A minibinder against a carboxymuconolactone decarboxylase-like protein

The starting design is a 71-residue, three-helix minibinder that lays its first helix against the target, a carboxymuconolactone decarboxylase-like domain-containing protein from Pseudomonadota. All structures and binding outcomes here are computed, and none is measured.

Target sequence: MRISLPDTTTATEIDPGAVYIPEIAKAGSAFAKAVYSNSKLPLRTFEAARIVTAVINGCKICMNWRAARDVSQFGIENGVDTNGEAPDEEFYLALLDNDFKGLSRQEELAIQYAKMMGTDPQKLSADDAFWNEMRTEFSEAELTDLTYCVAMWIGLGRMTHVLGLDSGCEVTSQS

Starting design: NEKEKERLVKQVAAQLFMFNLFFVLSGDSDKELVMKVKEKIEEEIEKLDEKEKEKFYKMLEEIAEKILKKQ

Folding the sequences together gives this model.
Amino acid sequence: MRISLPDTTTATEIDPGAVYIPEIAKAGSAFAKAVYSNSKLPLRTFEAARIVTAVINGCKICMNWRAARDVSQFGIENGVDTNGEAPDEEFYLALLDNDFKGLSRQEELAIQYAKMMGTDPQKLSADDAFWNEMRTEFSEAELTDLTYCVAMWIGLGRMTHVLGLDSGCEVTSQS
Amino acid sequence: NEKEKERLVKQVAAQLFMFNLFFVLSGDSDKELVMKVKEKIEEEIEKLDEKEKEKFYKMLEEIAEKILKKQ
């Protein structure tokens, strides 16, 4: 982890936001909860965009999260996990290896969108042909939804990697 | 096999991270919900090798204690 914590912190305090800037950290948590609670994207499309964004960010914790398992487990009712069939582990392993075979056209476009937004947003914004192609598979509401979801994953997921918070277990091994 | 064991460990680590993120930061957490989430994470920890179980149970108990004390 790149941020030093006070001597009085416990081994389980893995989020310097909670220690140093709790009101901003609370807002970030609320943004994440709103995404998982309210997105109307089909679950496979949502998870394809999320995992690809996690790969670009380098956030290993993000790569191991599973909306179908975790959204309802965390007490979110009628969240994104209810928006279709749960992806299997082969789906996630393929995405982590940049293998996009067997995906629907909508899922492939969501991946391309998330990659471009994460690496070259100026090109994405200007690409009329790609926006026309996106509209063959996404409504205006779904494009807006996808954009806000990817924005959350870029912001919070990238921060998680940059600060080294995605190391998960290291804090507990130091006594 | 070894890859499958490693995947399970990473998935439990992600659940603990998200438990901390969703509940430690929120403040006034519903105690019943926190205990339900803790129990479900315990079910996943039980799938791990014995030395990993002990480590993750300790982490889970510390996070849950923090959430319930509203620190």

In the first helix, binder Phe17 rests against target Ile14, Ile61, Thr160 and Leu165, while binder Met18, Phe19, Phe22 and Phe23 gather around target Phe74. The second helix reaches target Gln73 and Phe74, and the third meets the loop around target Thr12. Each trial edits the working design, the best so far, which is initially this one.

The first trial makes p.Phe19His in the first helix, and predicted affinity goes down sharply. Binder Phe19 packs against target Phe74, whereas the histidine variant has no reliable pose. A smaller, more polar ring may be a poor partner for that hydrophobic side chain. The edit is dropped.

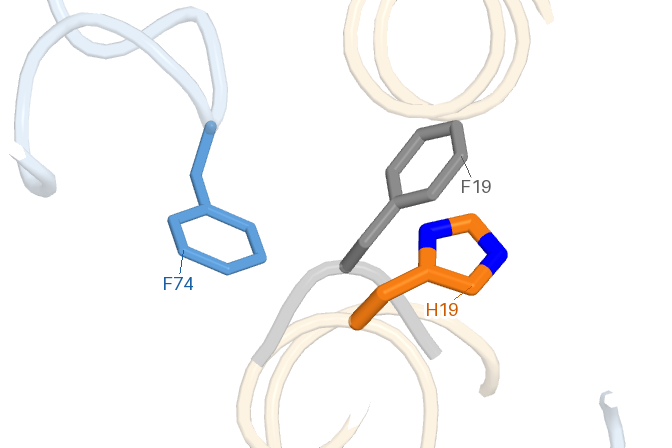
The p.Phe19His edit beside target Phe74, with the old side chain gray, the new one orange and target residues blue. Only one of the repeated predictions is pictured each time, with dashes for its possible hydrogen bonds; the text counts only contacts that most of the models share.

The next trial combines p.Gln15Asp and p.Leu25Phe, both in the first helix, and the modelled interaction loses strength against the working design. Binder Gln15 hydrogen-bonds to target Asp70 and Gln73 and lies against Arg69; binder Leu25 fits against target Ala18, Ala25 and Ser29. The variant cannot be placed with confidence. Added negative charge or added bulk could be responsible, and neither edit is kept.

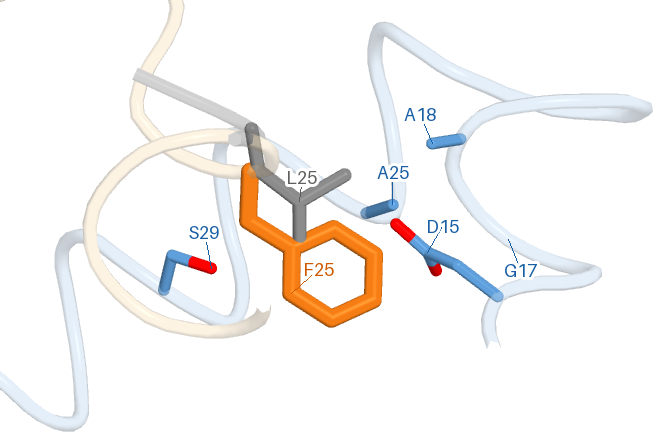
The p.Leu25Phe edit near target Asp15, Ala18, Ala25 and Ser29.

As a variant of the working design, p.Phe19Met is predicted to be a much weaker binder. Methionine is hydrophobic, yet it too leaves the pose uncertain. Together with histidine, this suggests that target Phe74 prefers a nonpolar aromatic neighbour. Binder Phe19 stays.

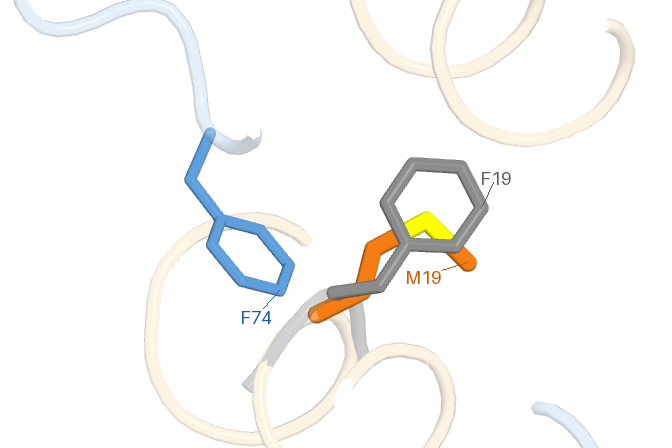
The p.Phe19Met edit beside target Phe74.

With p.Lys40Met, in the second helix, predicted affinity falls steeply. Binder Lys40 lies along target Gln73, and no dependable pose emerges for its replacement. Methionine has similar reach but lacks a polar tip, which may matter near target Gln73 and Asp70. The edit is discarded.

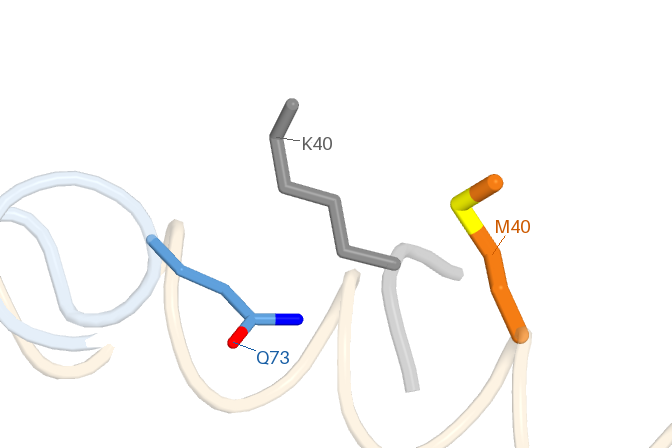
The p.Lys40Met variant laid onto the earlier design's pose, beside target Gln73.

The modelled interaction made by the p.Gln15Glu variant loses a great deal of strength, and its placement is unresolved. Glutamine's amide can donate hydrogen bonds, whereas a carboxylate cannot and may be repelled by target Asp70. That reading also fits the earlier aspartate, and binder Gln15 remains.

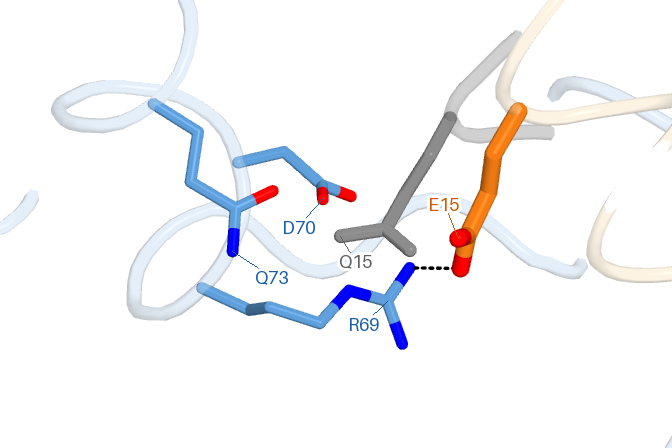
The p.Gln15Glu edit among target Arg69, Asp70 and Gln73.

The p.Leu25Thr variant is expected to be a weaker binder, again without a trustworthy pose. Threonine is shorter and more polar than leucine, so it plausibly covers target Ala18 and Ala25 less well. The working design is unchanged.

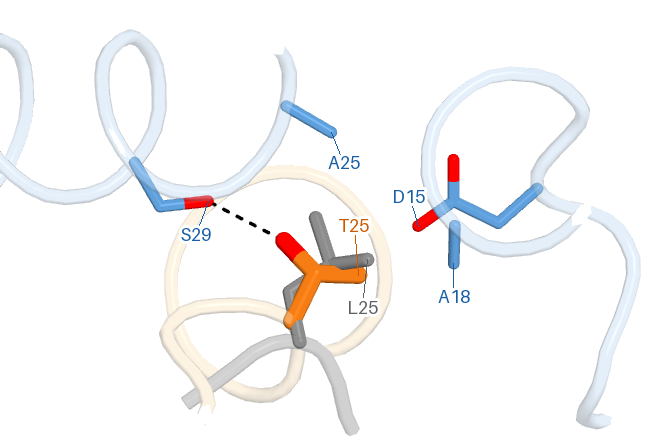
The p.Leu25Thr edit near target Asp15, Ala18, Ala25 and Ser29.

Predicted affinity for p.Arg7Lys, early in the first helix, drops a long way. Binder Arg7 only grazes target Glu89 and Leu93, and lysine preserves its charge, yet the variant has no settled pose. Such faint contacts do not explain the loss. Arginine is retained.

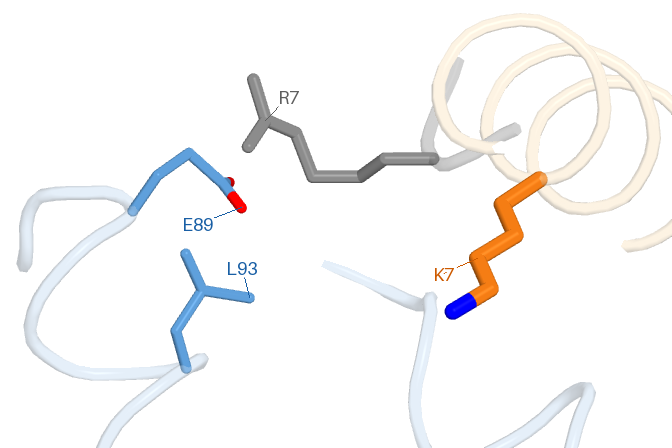
The p.Arg7Lys variant laid onto the earlier design's pose, near target Glu89 and Leu93.

With p.Leu21Arg, in the first helix, the modelled interaction gains greatly in strength. Binder Arg21 keeps leucine's backbone hydrogen bond with target Ser29 and adds a hydrogen bond to target Thr160. Its long, polar-tipped side chain seems to satisfy a partner that leucine cannot. Elsewhere, binder Met59 meets target Cys169 and binder Lys66 trades packing for a salt bridge with target Glu13, though binder Gln11 loses its hydrogen bonds to target Arg69 and Glu89. This variant becomes the working design.

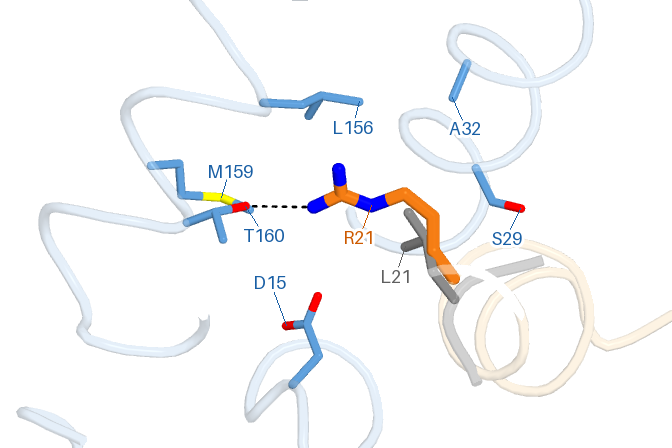
The p.Leu21Arg edit among target Ser29, Leu156, Met159 and Thr160.

As a variant of this new working design, p.Phe22Trp is predicted to bind far more weakly. Binder Phe22 nestles among target Ala32, Lys33, Tyr36 and Phe74, with a backbone hydrogen bond to Lys33. Tryptophan yields no credible pose, perhaps because its double ring overfills the space, and it is set aside.

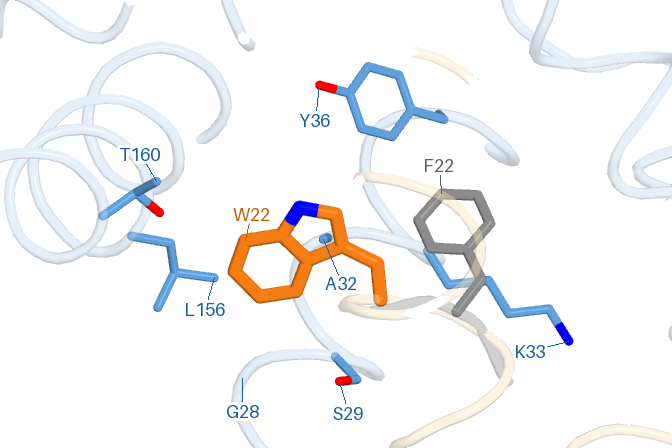
The p.Phe22Trp edit among target Ser29, Ala32, Lys33 and Tyr36.

Pairing p.Asp28Gly, in a loop, with p.Lys66Arg, in the third helix, lowers predicted affinity. Binder position 28 has no lasting target contact either way. Binder Arg66 keeps the salt bridge to target Glu13 and adds a hydrogen bond to the backbone of target Thr12. However, binder Phe17 parts from target Leu165, and binder Met59 from target Cys169. Lost packing may outweigh the new bond, but the edits cannot be judged separately, and both are dropped.

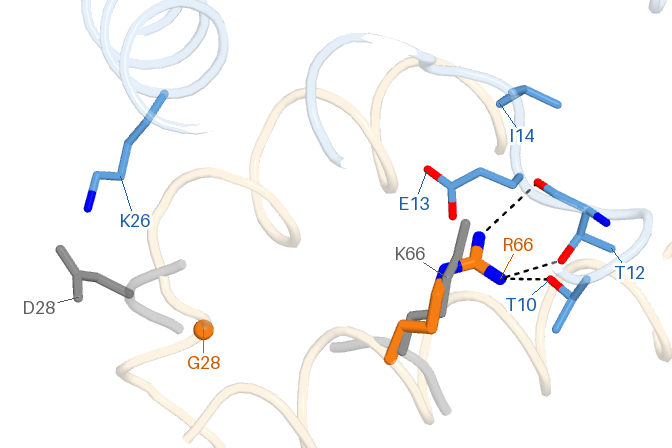
The p.Lys66Arg and p.Asp28Gly edits, with target Thr10, Thr12, Glu13, Ile14 and Lys26.

Tried alone, p.Leu25Phe makes the modelled interaction much weaker and leaves the pose in doubt. In the working design, binder Leu25 sits against target Asp15, Ala18 and Ala25. Since threonine also fares poorly, this spot appears to suit a medium-sized aliphatic side chain. Leucine stays.

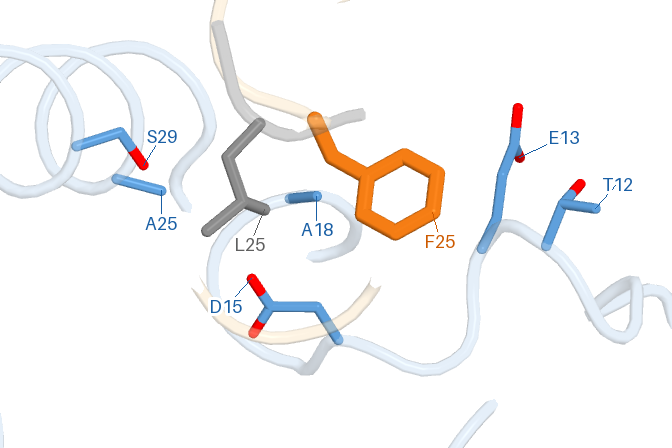
The p.Leu25Phe edit near target Asp15, Ala18, Ala25 and Ser29.

The variant carrying p.Glu6His, in the first helix, and p.Lys55Val, in the third, is expected to be a weaker binder. Binder Glu6 brushes target Ser173 and Gln174, whereas histidine holds no steady contact. Binder Lys55 skims target Val171, while valine packs on target Thr172, and binder Met59 loses target Cys169. The new packing seems not to compensate, though neither edit can be singled out. Neither is kept.

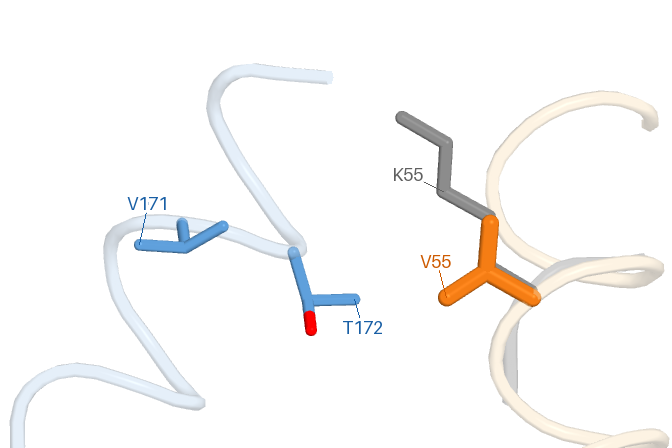
The p.Lys55Val edit near target Val171 and Thr172.

With p.Asn20His and p.Ser26Gly together, both in the first helix, predicted affinity goes up. Binder Asn20 packs on target Ile14; histidine keeps that contact, extends it to target Asp15 and hydrogen-bonds to target Glu13. Binder position 26 only brushes target Lys26, Ser29 and Lys33, before and after. Binder Phe23 and Lys40 lose their packing on target Phe74 and Gln73, respectively. A ring able to donate a hydrogen bond plausibly suits this acidic loop, but the gain belongs to the pair, and both are carried forward.

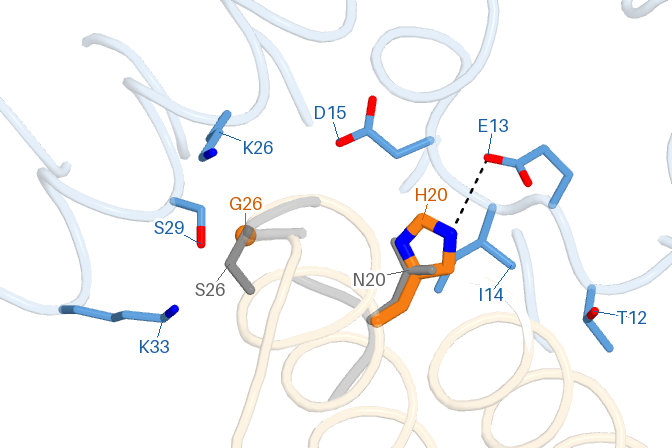
The p.Asn20His and p.Ser26Gly edits, with target Glu13, Ile14, Asp15, Lys26, Ser29 and Lys33.

The modelled interaction made by the p.Lys40Tyr variant gains strength. Binder Lys40 by now scarcely reaches target Gln73. Tyrosine packs against target Asp70, Gln73 and Phe74, and hydrogen-bonds to Asp70 and the backbone of Arg69. A ring with a polar tip appears to offer what methionine could not, although that edit was made in an earlier design. Binder Gln11 regains its bond to target Arg69, and binder Gln15 packs on target Asp70. Binder Phe22 gains target Ala32 but loses Ile76, and binder Leu25 loses target Ala25. Tyr40 joins the working design.

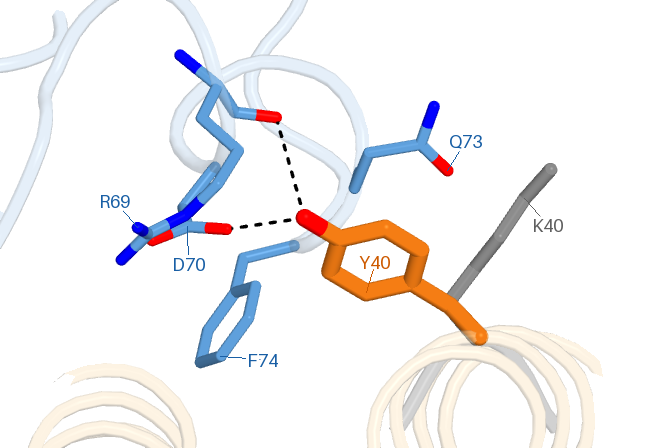
The p.Lys40Tyr edit among target Arg69, Asp70, Gln73 and Phe74.

As a variant of the working design, p.Ala13His, in the first helix, is predicted to be about as effective a binder. Binder Ala13 touches target Cys169; histidine also reaches target Ile61 and Ser167 and hydrogen-bonds to the Cys169 backbone. New packing appears elsewhere, including binder Arg21 on target Leu156, but binder Gln11 loses its bond to target Arg69 and binder Phe19 leaves target Phe74. Gains and losses may cancel, and alanine stays.

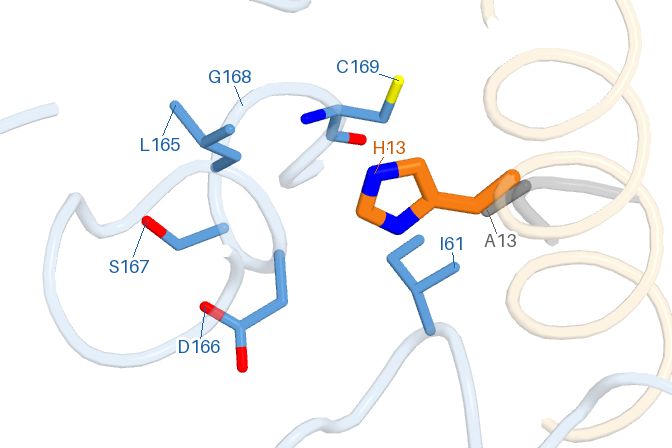
The p.Ala13His edit near target Ile61, Ser167 and Cys169.

Predicted affinity for p.Lys5Tyr, near the start of the first helix, falls heavily. Neither side chain holds a steady target contact, and the only contact change is that binder Leu25 regains target Ala25. The contacts leave this result unexplained, and the edit is dropped.

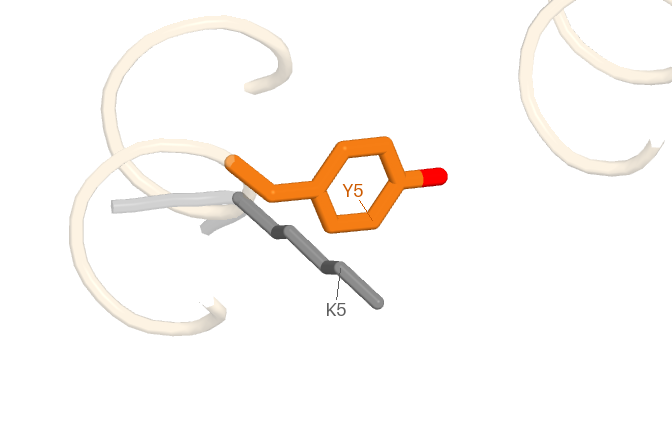
The p.Lys5Tyr edit, with no target residue close enough to draw.

The best design overall carries p.Asn20His, p.Leu21Arg, p.Ser26Gly and p.Lys40Tyr. Its interface is modelled with confidence, and it is predicted to bind far more strongly than the starting design.

Final design: NEKEKERLVKQVAAQLFMFHRFFVLGGDSDKELVMKVKEYIEEEIEKLDEKEKEKFYKMLEEIAEKILKKQ

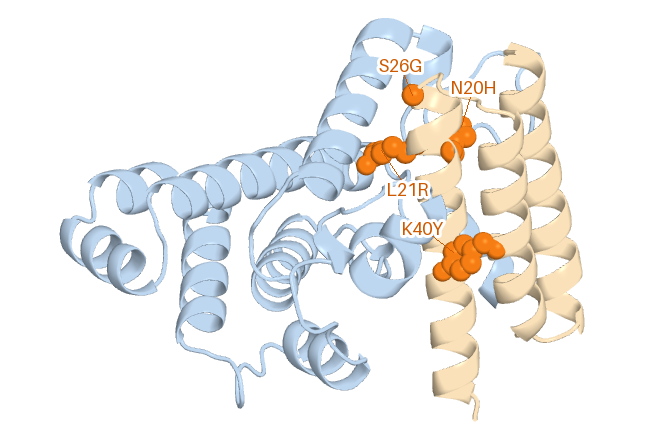
The whole final complex, with the target pale blue, the binder pale orange and side chains that differ from the start as orange spheres.

For this target, the predictions favor a hydrophobic core along the first helix: binder Phe17 against target Ile14 and Ile61, binder Met18, Phe19 and Phe22 around target Phe74, and binder Leu25 by target Ala18. Around that core they favor hydrogen-bond donors: neutral Gln15 and aromatic Tyr40 facing target Asp70, long Arg21 reaching target Thr160, and His20, tested only alongside Gly26, facing target Glu13. Binder Lys66 adds a salt bridge to that glutamate.

The predictions disfavor acidic residues at binder position 15, histidine or methionine at 19, tryptophan at 22, threonine or phenylalanine at 25, and methionine at 40. They also favor keeping binder Lys5 and Arg7, despite their sparse contacts, and they show that extra contacts at one position need not improve the whole design.